Client: The target is the bacterial PhnB protein, with this sequence: MKTQINAYLNFNGRCREAMTFYHDCLGGDLLLQKVSESPMAAQMPSEEGAKILHGMLTHDSIVLMGSDMMGAGLVNGNVVTLCLNCGSDDEINAFFDKLSNGGKVRTPLHQSFWGSLYGELTDKFGMNWMFNYSKN

The starting minibinder is: GLRRAMAEEMDRFGALLAEVEESGEDPSPAMIRRLERSMQRLKSLQGRLDRLGDFSAVPRLAELDRRYLAILARTEDPEAKRRLQEVYDRARQ

Folding the sequences together gives this model.
């Protein structure tokens, strides 16, 4: 196994909704494990059972993880941005459009001076994204 | 190598932007020509990195882009503003 770094997204009860949204936007395979489906269920109130203990979306080289286990007090910052380096014109346009739904476009998708299509947005769950596609 | 050349050119472009930003004045024709030359070199270097699947410079290029466009937006002299826009439009062609 090679060392990896992966994005792990924290949600307060919205992990299923968020990861389903990302699956609809990006495609791939989505796995969601509920608290009730794990040994942890015995240690938690029954109403916590529907919370997502661990979620994982995989699509080619894209890996997003997430959970509801952090609880209240989440702060969406600006230090981290997820950068999608897309493989085609169709892909960057579709990903940008879909991920922008319910969110805020910071930089509209446009032809950059360095030769790529480029854009920026914050999605409806507060996650920051950059998009790049080179035709070369 | 190519990554080092890109890093050096981004430093040069950033320094040119900083000079304009710190002066608070509209860029001179000479400064606009220097910005143009550096921007064309950045485009060429990134084109070569793209073919290698190397996109590591993109986040920093995006920052330089925002700074250039901020200078363009606040430039008051119509001729300087027009030239900055032409430089940008030509690069993204």
């Amino acid at each position: 196994m090679k060392t990896q770094i992966n994005a792990y997204l924290n949600f307060n009860g919205r992990c299923r909704e968020a990861m389903t949204f990302y699956h609809d936007c990006l495609g791939g395979d989505l796995l969601l494990q509920k608290v009730s489906e794990s040994p942890m269920a015995a240690q938690m109130p029954s109403e916590e059972g529907a919370k997502i203990l661990h979620g994982m979306l995989t699509h080619d080289s894209i890996v997003l993880m997430g959970s509801d286990m952090m609880g209240a007090g989440l702060v969406n910052g600006n230090v981290v941005t997820l950068c999608l380096n897309c493989g085609s014109d169709d892909e960057i346009n579709a990903f940008f459009d879909k991920l922008s739904n319910g969110g805020k476009v910071r930089t509209p998708l446009h032809q950059s001076f360095w030769g790529s299509l480029y854009g920026e947005l914050t999605d409806k769950f507060g996650m920051n994204w950059m998009f790049n596609y080179s035709k070369n | 190598g190519l990554r080092r050349a890109m890093a050096e050119e981004m430093d040069r472009f950033g320094a040119l932007l900083a000079e304009v930003e710190e002066s608070g004045e509209d860029p001179s024709p000479a400064m606009i020509r220097r910005l143009e030359r550096s921007m064309q070199r950045l485009k060429s270097l990134q084109g070569r990195l793209d073919r290698l699947g190397d996109f590591s410079a993109v986040p920093r290029l995006a920052e330089l882009d925002r700074r250039y466009l901020a200078i363009l937006a606040r430039t008051e002299d119509p001729e300087a503003k027009r030239r900055l826009q032409e430089v940008y439009d030509r690069a993204r062609q």

Consultant: All structures and binding effects discussed here are inferred by computation, not observed in experiments.

Client: What happens when binder Leu61, in helix 3, changes to Gln?

Consultant: That gives a predicted loss. Leucine rests against two aromatic target residues, Phe113 and Trp114, while glutamine keeps only the Trp114 contact. A polar amide is probably a poorer partner for these rings than a hydrocarbon side chain. The starting design remains the parent.

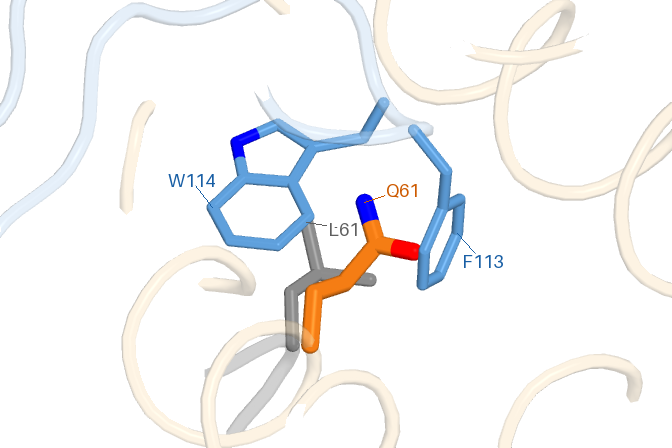
Binder Leu61 to Gln, with the old side chain in gray, the new one in orange, and target Phe113 and Trp114 in blue. The close-ups each come from a single predicted structure, whose polar contacts are dashed; the discussion ignores those that don't recur across predictions.

Client: How about changing the binder's Met39 to Phe, Pro59 to Val and Arg92 to Asn together?

Consultant: The predicted loss is large. In the parent, Met39 in helix 2 touches target Phe113, Pro59 in helix 3 meets target Met130, and Arg92 in helix 4 lies along target Gln111 and Ser112. The new design cannot be placed reliably on the target, and no single change can be blamed.

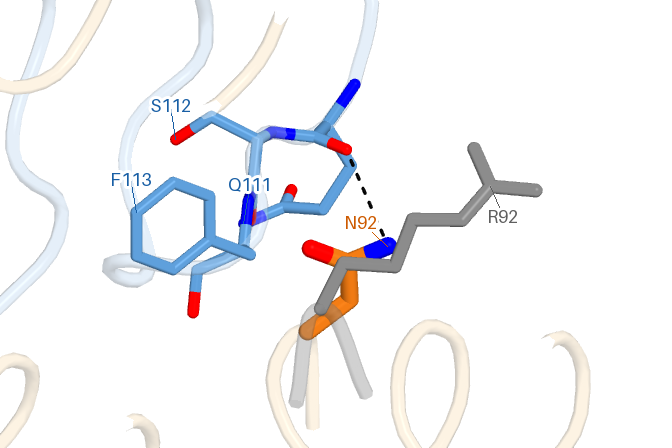
Binder Arg92 to Asn, beside target Gln111, Ser112 and Phe113.

Client: And binder Leu61 to Ser?

Consultant: A large predicted loss, with no dependable bound arrangement. Serine is both polar and short, so it probably leaves empty the space that leucine fills against target Phe113 and Trp114. Glutamine at least reaches Trp114, which may be why it costs less.

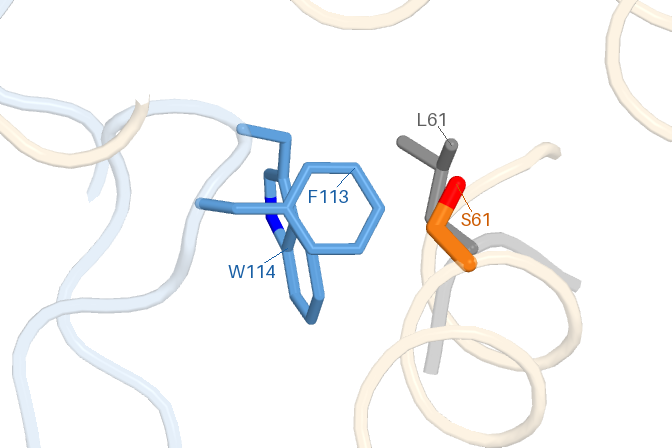
Binder Leu61 to Ser, with target Phe113 and Trp114.

Client: What does binder Arg92 to Leu do?

Consultant: It brings a predicted loss. Leucine still touches target Ser112 but gives up target Gln111. Arginine's long, flexible side chain may follow this polar stretch better than a shorter, branched hydrophobic one.

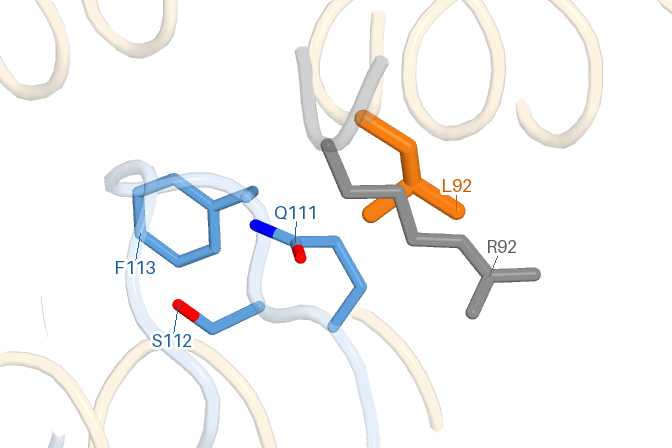
Binder Arg92 to Leu, near target Gln111, Ser112 and Phe113.

Client: What about Phe55 to His, in the loop between the binder's helices 2 and 3?

Consultant: This is a predicted gain, and the design becomes the parent. Both rings sit against target Asn85, so the contact alone doesn't explain it. Histidine's smaller, polar ring may suit the asparagine amide better, though no hydrogen bond between them is modelled.

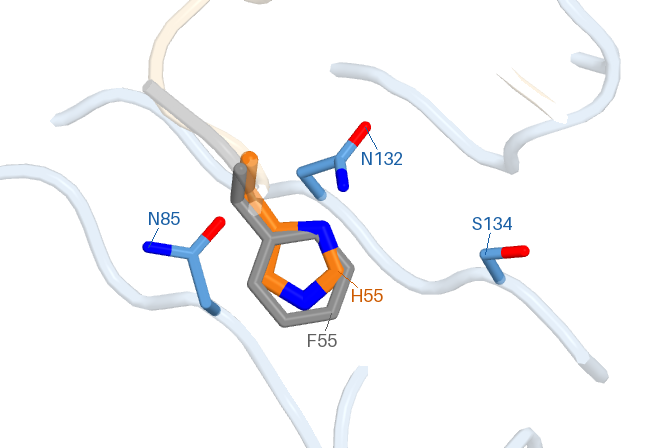
Binder Phe55 to His, with target Asn85, Asn132 and Ser134.

Client: With His55 in place, how does binder Ala18 to Gln fare?

Consultant: Predicted binding is essentially unchanged. Neither side chain at this helix 1 position makes a lasting contact with the target, so the added length and polarity seem to matter little. The parent keeps alanine.

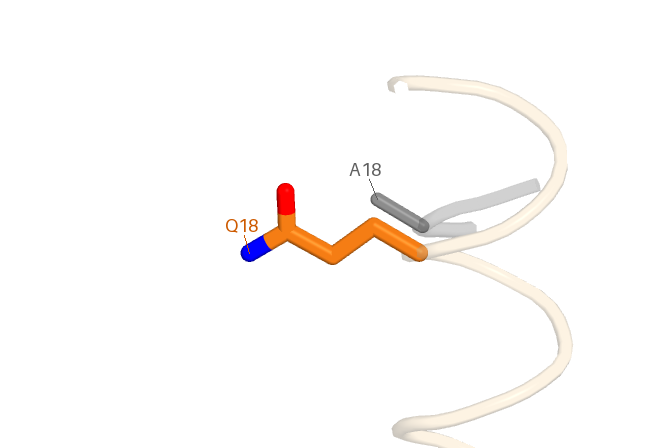
Binder Ala18 to Gln, with no target residue close enough to draw.

Client: And Glu36 to Asp, in the binder's helix 2?

Consultant: The prediction is neutral again. The change shortens the side chain while preserving its negative charge, and neither version steadily engages the target. Glu36 stays.

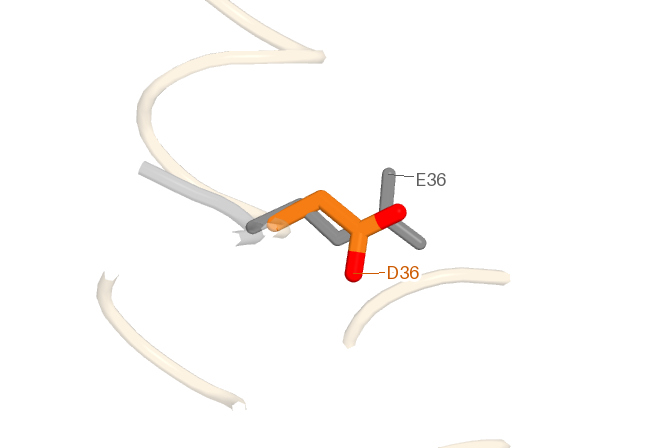
Binder Glu36 to Asp, with no target residue within drawing range.

Client: What comes of binder Arg92 to Gln?

Consultant: A predicted loss. In the current parent, arginine spans target Gln111, Ser112 and now Phe113 as well. Glutamine touches only Gln111, forming a hydrogen bond to its backbone. That bond apparently does not make up for the broader surface arginine covers.

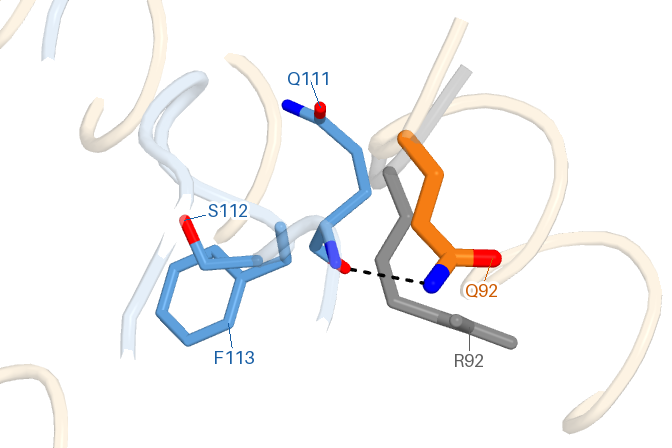
Binder Arg92 to Gln, alongside target Gln111, Ser112 and Phe113.

Client: Suppose the binder combines Met39 to Trp, Gln46 to Leu and Ala62 to Leu.

Consultant: That design shows a large predicted loss. In the parent, Met39 meets target Phe113, Gln46 in helix 2 meets target Trp114, and Ala62 in helix 3 meets target Tyr118. No trustworthy complex emerges after the changes. Extra bulk at positions 39 and 62 could crowd the target's rings, but the individual effects cannot be separated.

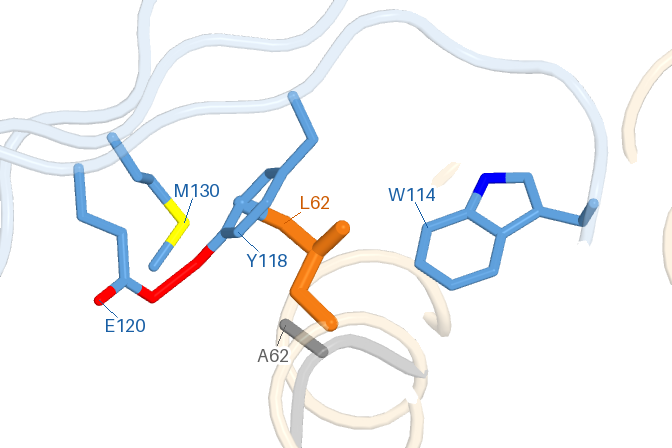
Binder Ala62 to Leu, with target Trp114, Tyr118, Glu120 and Met130.

Client: What is the effect of Ala91 to Arg, in the binder's helix 4?

Consultant: The result is a large predicted loss. Arginine touches target Phe113 as alanine does, but the neighbouring binder Arg92 loses its contact with that ring. A long, positively charged side chain may crowd or repel Arg92, whereas alanine's methyl group leaves it room.

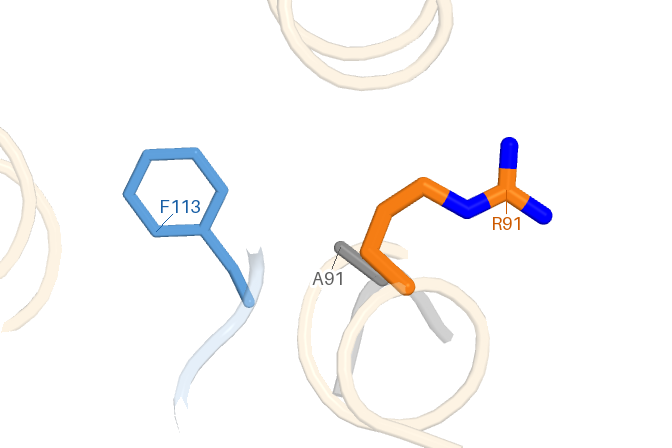
Binder Ala91 to Arg, next to target Phe113.

Client: How do Leu61 to Ile, Ala62 to Leu and Arg92 to Leu work together in the binder?

Consultant: They produce a large predicted loss, and the binder's placement becomes too uncertain to describe new contacts. The parent's residues here cover target Gln111 through Trp114, plus Tyr118. Arg92 to Leu is already unfavorable alone in the starting design, and the other changes may add to that, though their shares are unknown.

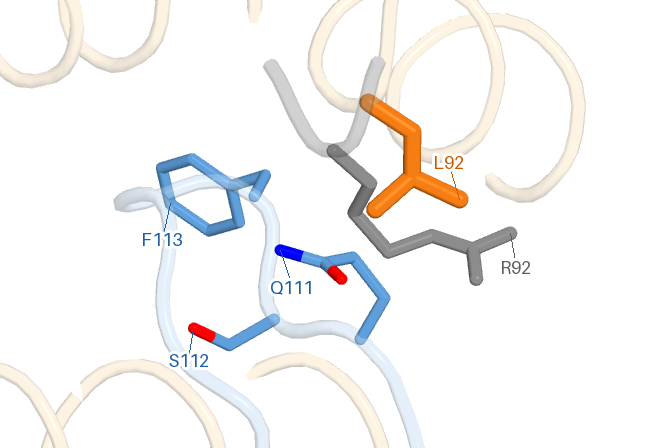
Binder Arg92 to Leu, shown with target Gln111, Ser112 and Phe113.

Client: Back in the binder's loop, what about His55 to Tyr?

Consultant: It comes out as a predicted loss, so histidine stays. Tyrosine maintains the contact with target Asn85, while elsewhere binder Arg92 slips off target Phe113. Since both phenylalanine and tyrosine trail histidine, this position may prefer a smaller ring.

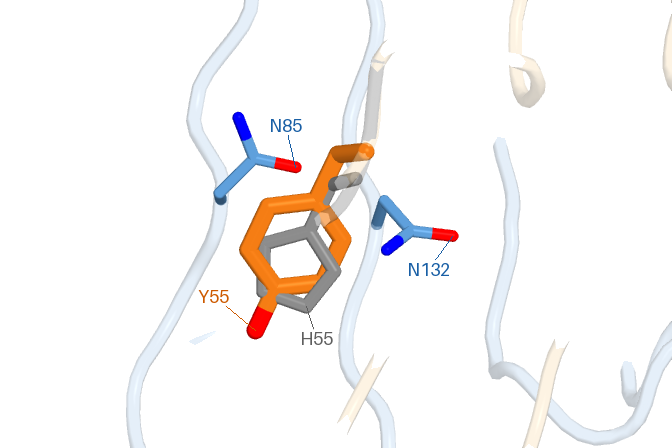
Binder His55 to Tyr, with target Asn85 and Asn132.

Client: What if the binder takes Leu52 to Arg, Val58 to Ile and Asp65 to Glu?

Consultant: Together they give a predicted gain, and all three pass into the parent. Position 52, in helix 2, has no persistent target contact either way. In helix 3, Ile58 keeps valine's contacts with target Tyr118 and Asn132 and adds Trp114.

Binder Glu65, also in helix 3, lies against target Phe113 and Trp114 as aspartate does. It also reaches target His110 and Ser112, and hydrogen bonds to His110 and the Phe113 backbone. An extra carbon at each of positions 58 and 65 plausibly improves reach without altering chemical character, but the credit belongs to the set.

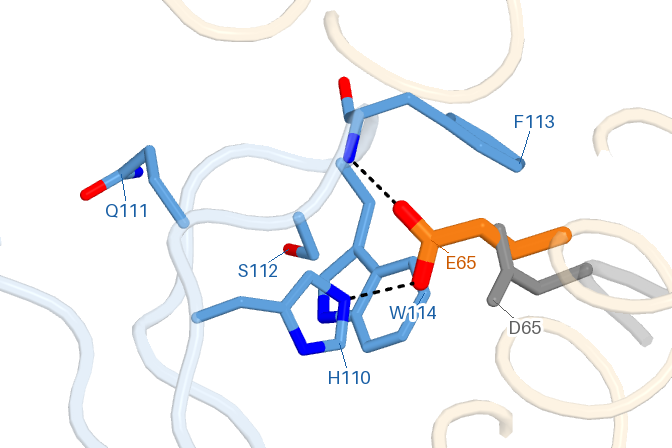
Binder Asp65 to Glu, with target His110, Gln111, Ser112, Phe113 and Trp114.

Client: How does the binder respond to Val20 to Thr, Gly24 to Glu and Pro59 to Gly?

Consultant: With a predicted gain, making this design the parent. Position 20 in helix 1 and position 24 in the following loop have no stable target contacts before or after. Proline sits against target Met130, which glycine only grazes. The contacts don't explain the gain, and it cannot be assigned to any one change.

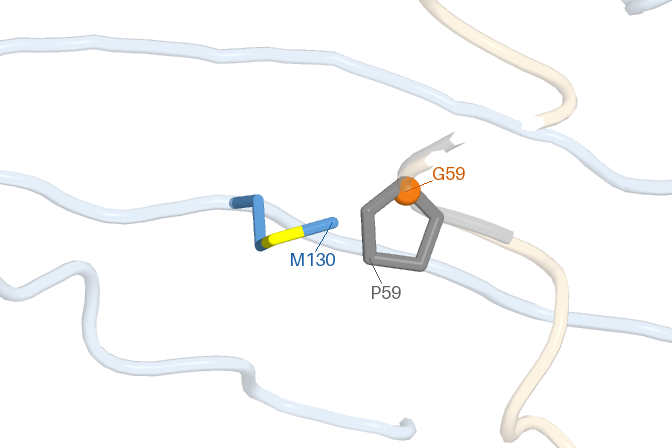
Binder Pro59 to Gly, near target Met130.

Client: What does binder Ala62 to Ile do on its own?

Consultant: It causes a large predicted loss. Isoleucine retains target Tyr118 and adds target Trp114, and binder Arg51 picks up target Asn136, so more contacts need not mean a better fit. The space may suit only a small residue, and isoleucine's branching near the backbone is also less favorable in a helix. Both designs with leucine here fit a size limit, although they carry other changes.

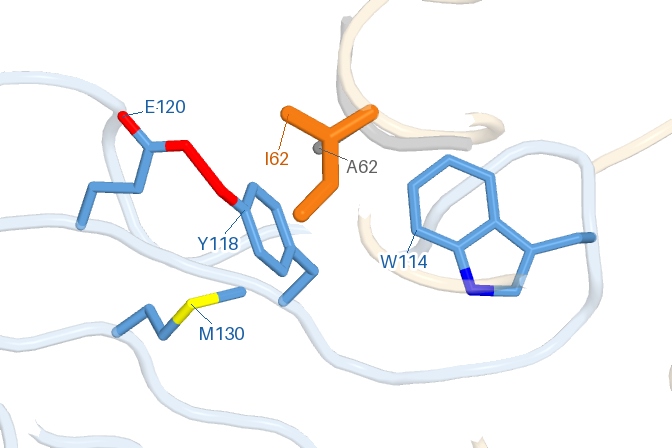
Binder Ala62 to Ile, among target Trp114, Tyr118, Glu120 and Met130.

Client: And binder Leu61 to Tyr?

Consultant: That is a predicted loss. Tyrosine still meets target Phe113 and Trp114, but binder His55 parts from target Asn85, and binder Ile58 from target Trp114. The bigger ring seems to be accommodated at the expense of other contacts.

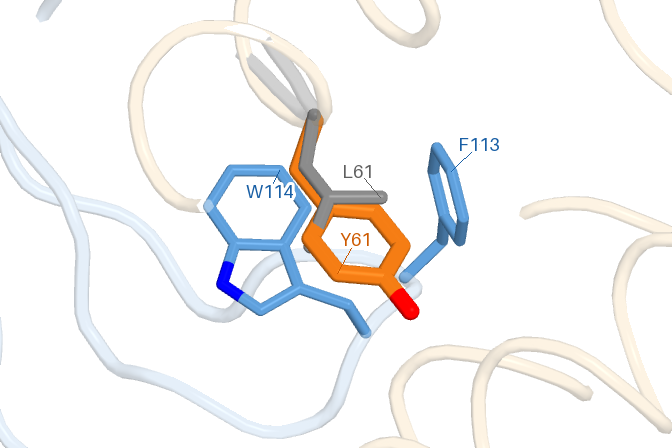
Binder Leu61 to Tyr, beside target Phe113 and Trp114.

Client: What about Lys43 to Ile, Gln46 to Met and Leu61 to Met in the binder?

Consultant: The combination yields a predicted loss, leaving the parent as it is. Lys43, in helix 2, rests on target Trp114, whereas isoleucine only brushes that ring and target Phe113. Both methionines preserve their positions' contacts. Elsewhere, binder Phe13 gains contact with target Phe113 as binder Leu42 loses it, and binder Ala62 gains target Trp114 as binder Ile58 loses it. These changes appear to rearrange the fit around the rings without improving it, though none is isolated here.

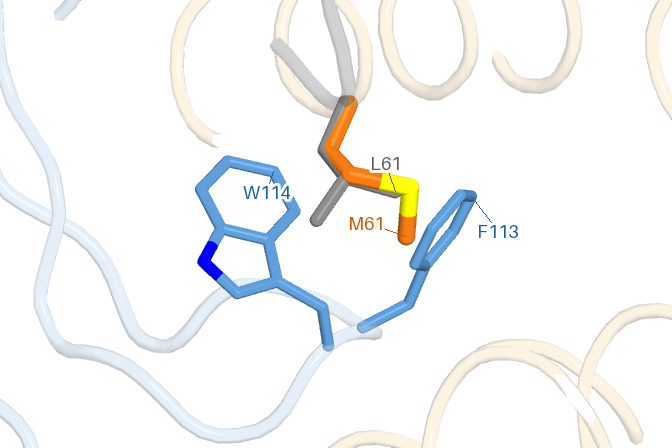
Binder Leu61 to Met, with target Phe113 and Trp114.

Client: Which design is best overall?

Consultant: The current parent, which carries Val20 to Thr, Gly24 to Glu, Leu52 to Arg, Phe55 to His, Val58 to Ile, Pro59 to Gly and Asp65 to Glu. It shows a large predicted gain over the start, and its interface is modelled with confidence.

Its sequence is: GLRRAMAEEMDRFGALLAETEESEEDPSPAMIRRLERSMQRLKSLQGRLDRRGDHSAIGRLAELERRYLAILARTEDPEAKRRLQEVYDRARQ

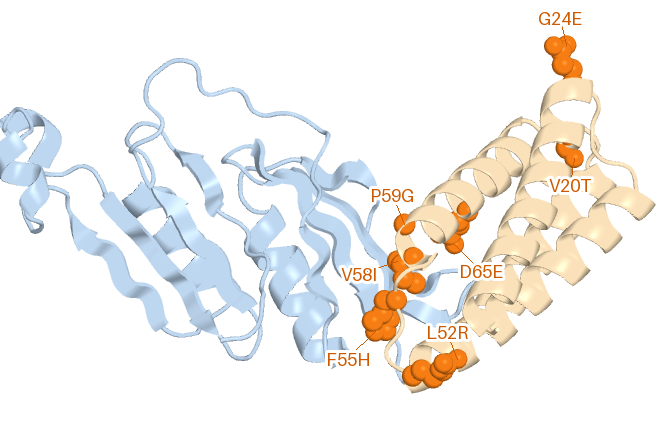
The whole final complex, with the target in pale blue, the binder in pale orange and the side chains that differ from the start as orange spheres.

Client: So what does this target want from a binder?

Consultant: The predictions favor a close fit around target Phe113 and Trp114. Binder Met39, Leu42, Tyr88 and Ala91 give Phe113 largely hydrophobic surroundings, while binder Lys43, Gln46 and Ile58 line Trp114. Binder Leu61 touches both rings, and leucine is preferred there to glutamine, serine or tyrosine.

Around that core, they favor polar side chains of suitable reach. Binder His55 offers a compact ring to target Asn85, and a long Arg92 covers target Gln111 through Phe113. Binder Glu65, favored as part of a set, hydrogen bonds to target His110 and the Phe113 backbone. Binder Asp50 hydrogen bonds to target Ser134, and binder Arg66 forms a salt bridge with target Glu120, though neither is varied in these designs.

They also favor keeping alanine at binder positions 62 and 91. The changes to avoid, on these predictions, are added bulk at those two sites, a polar or oversized residue at 61, a larger ring at 55 and a shorter side chain at 92.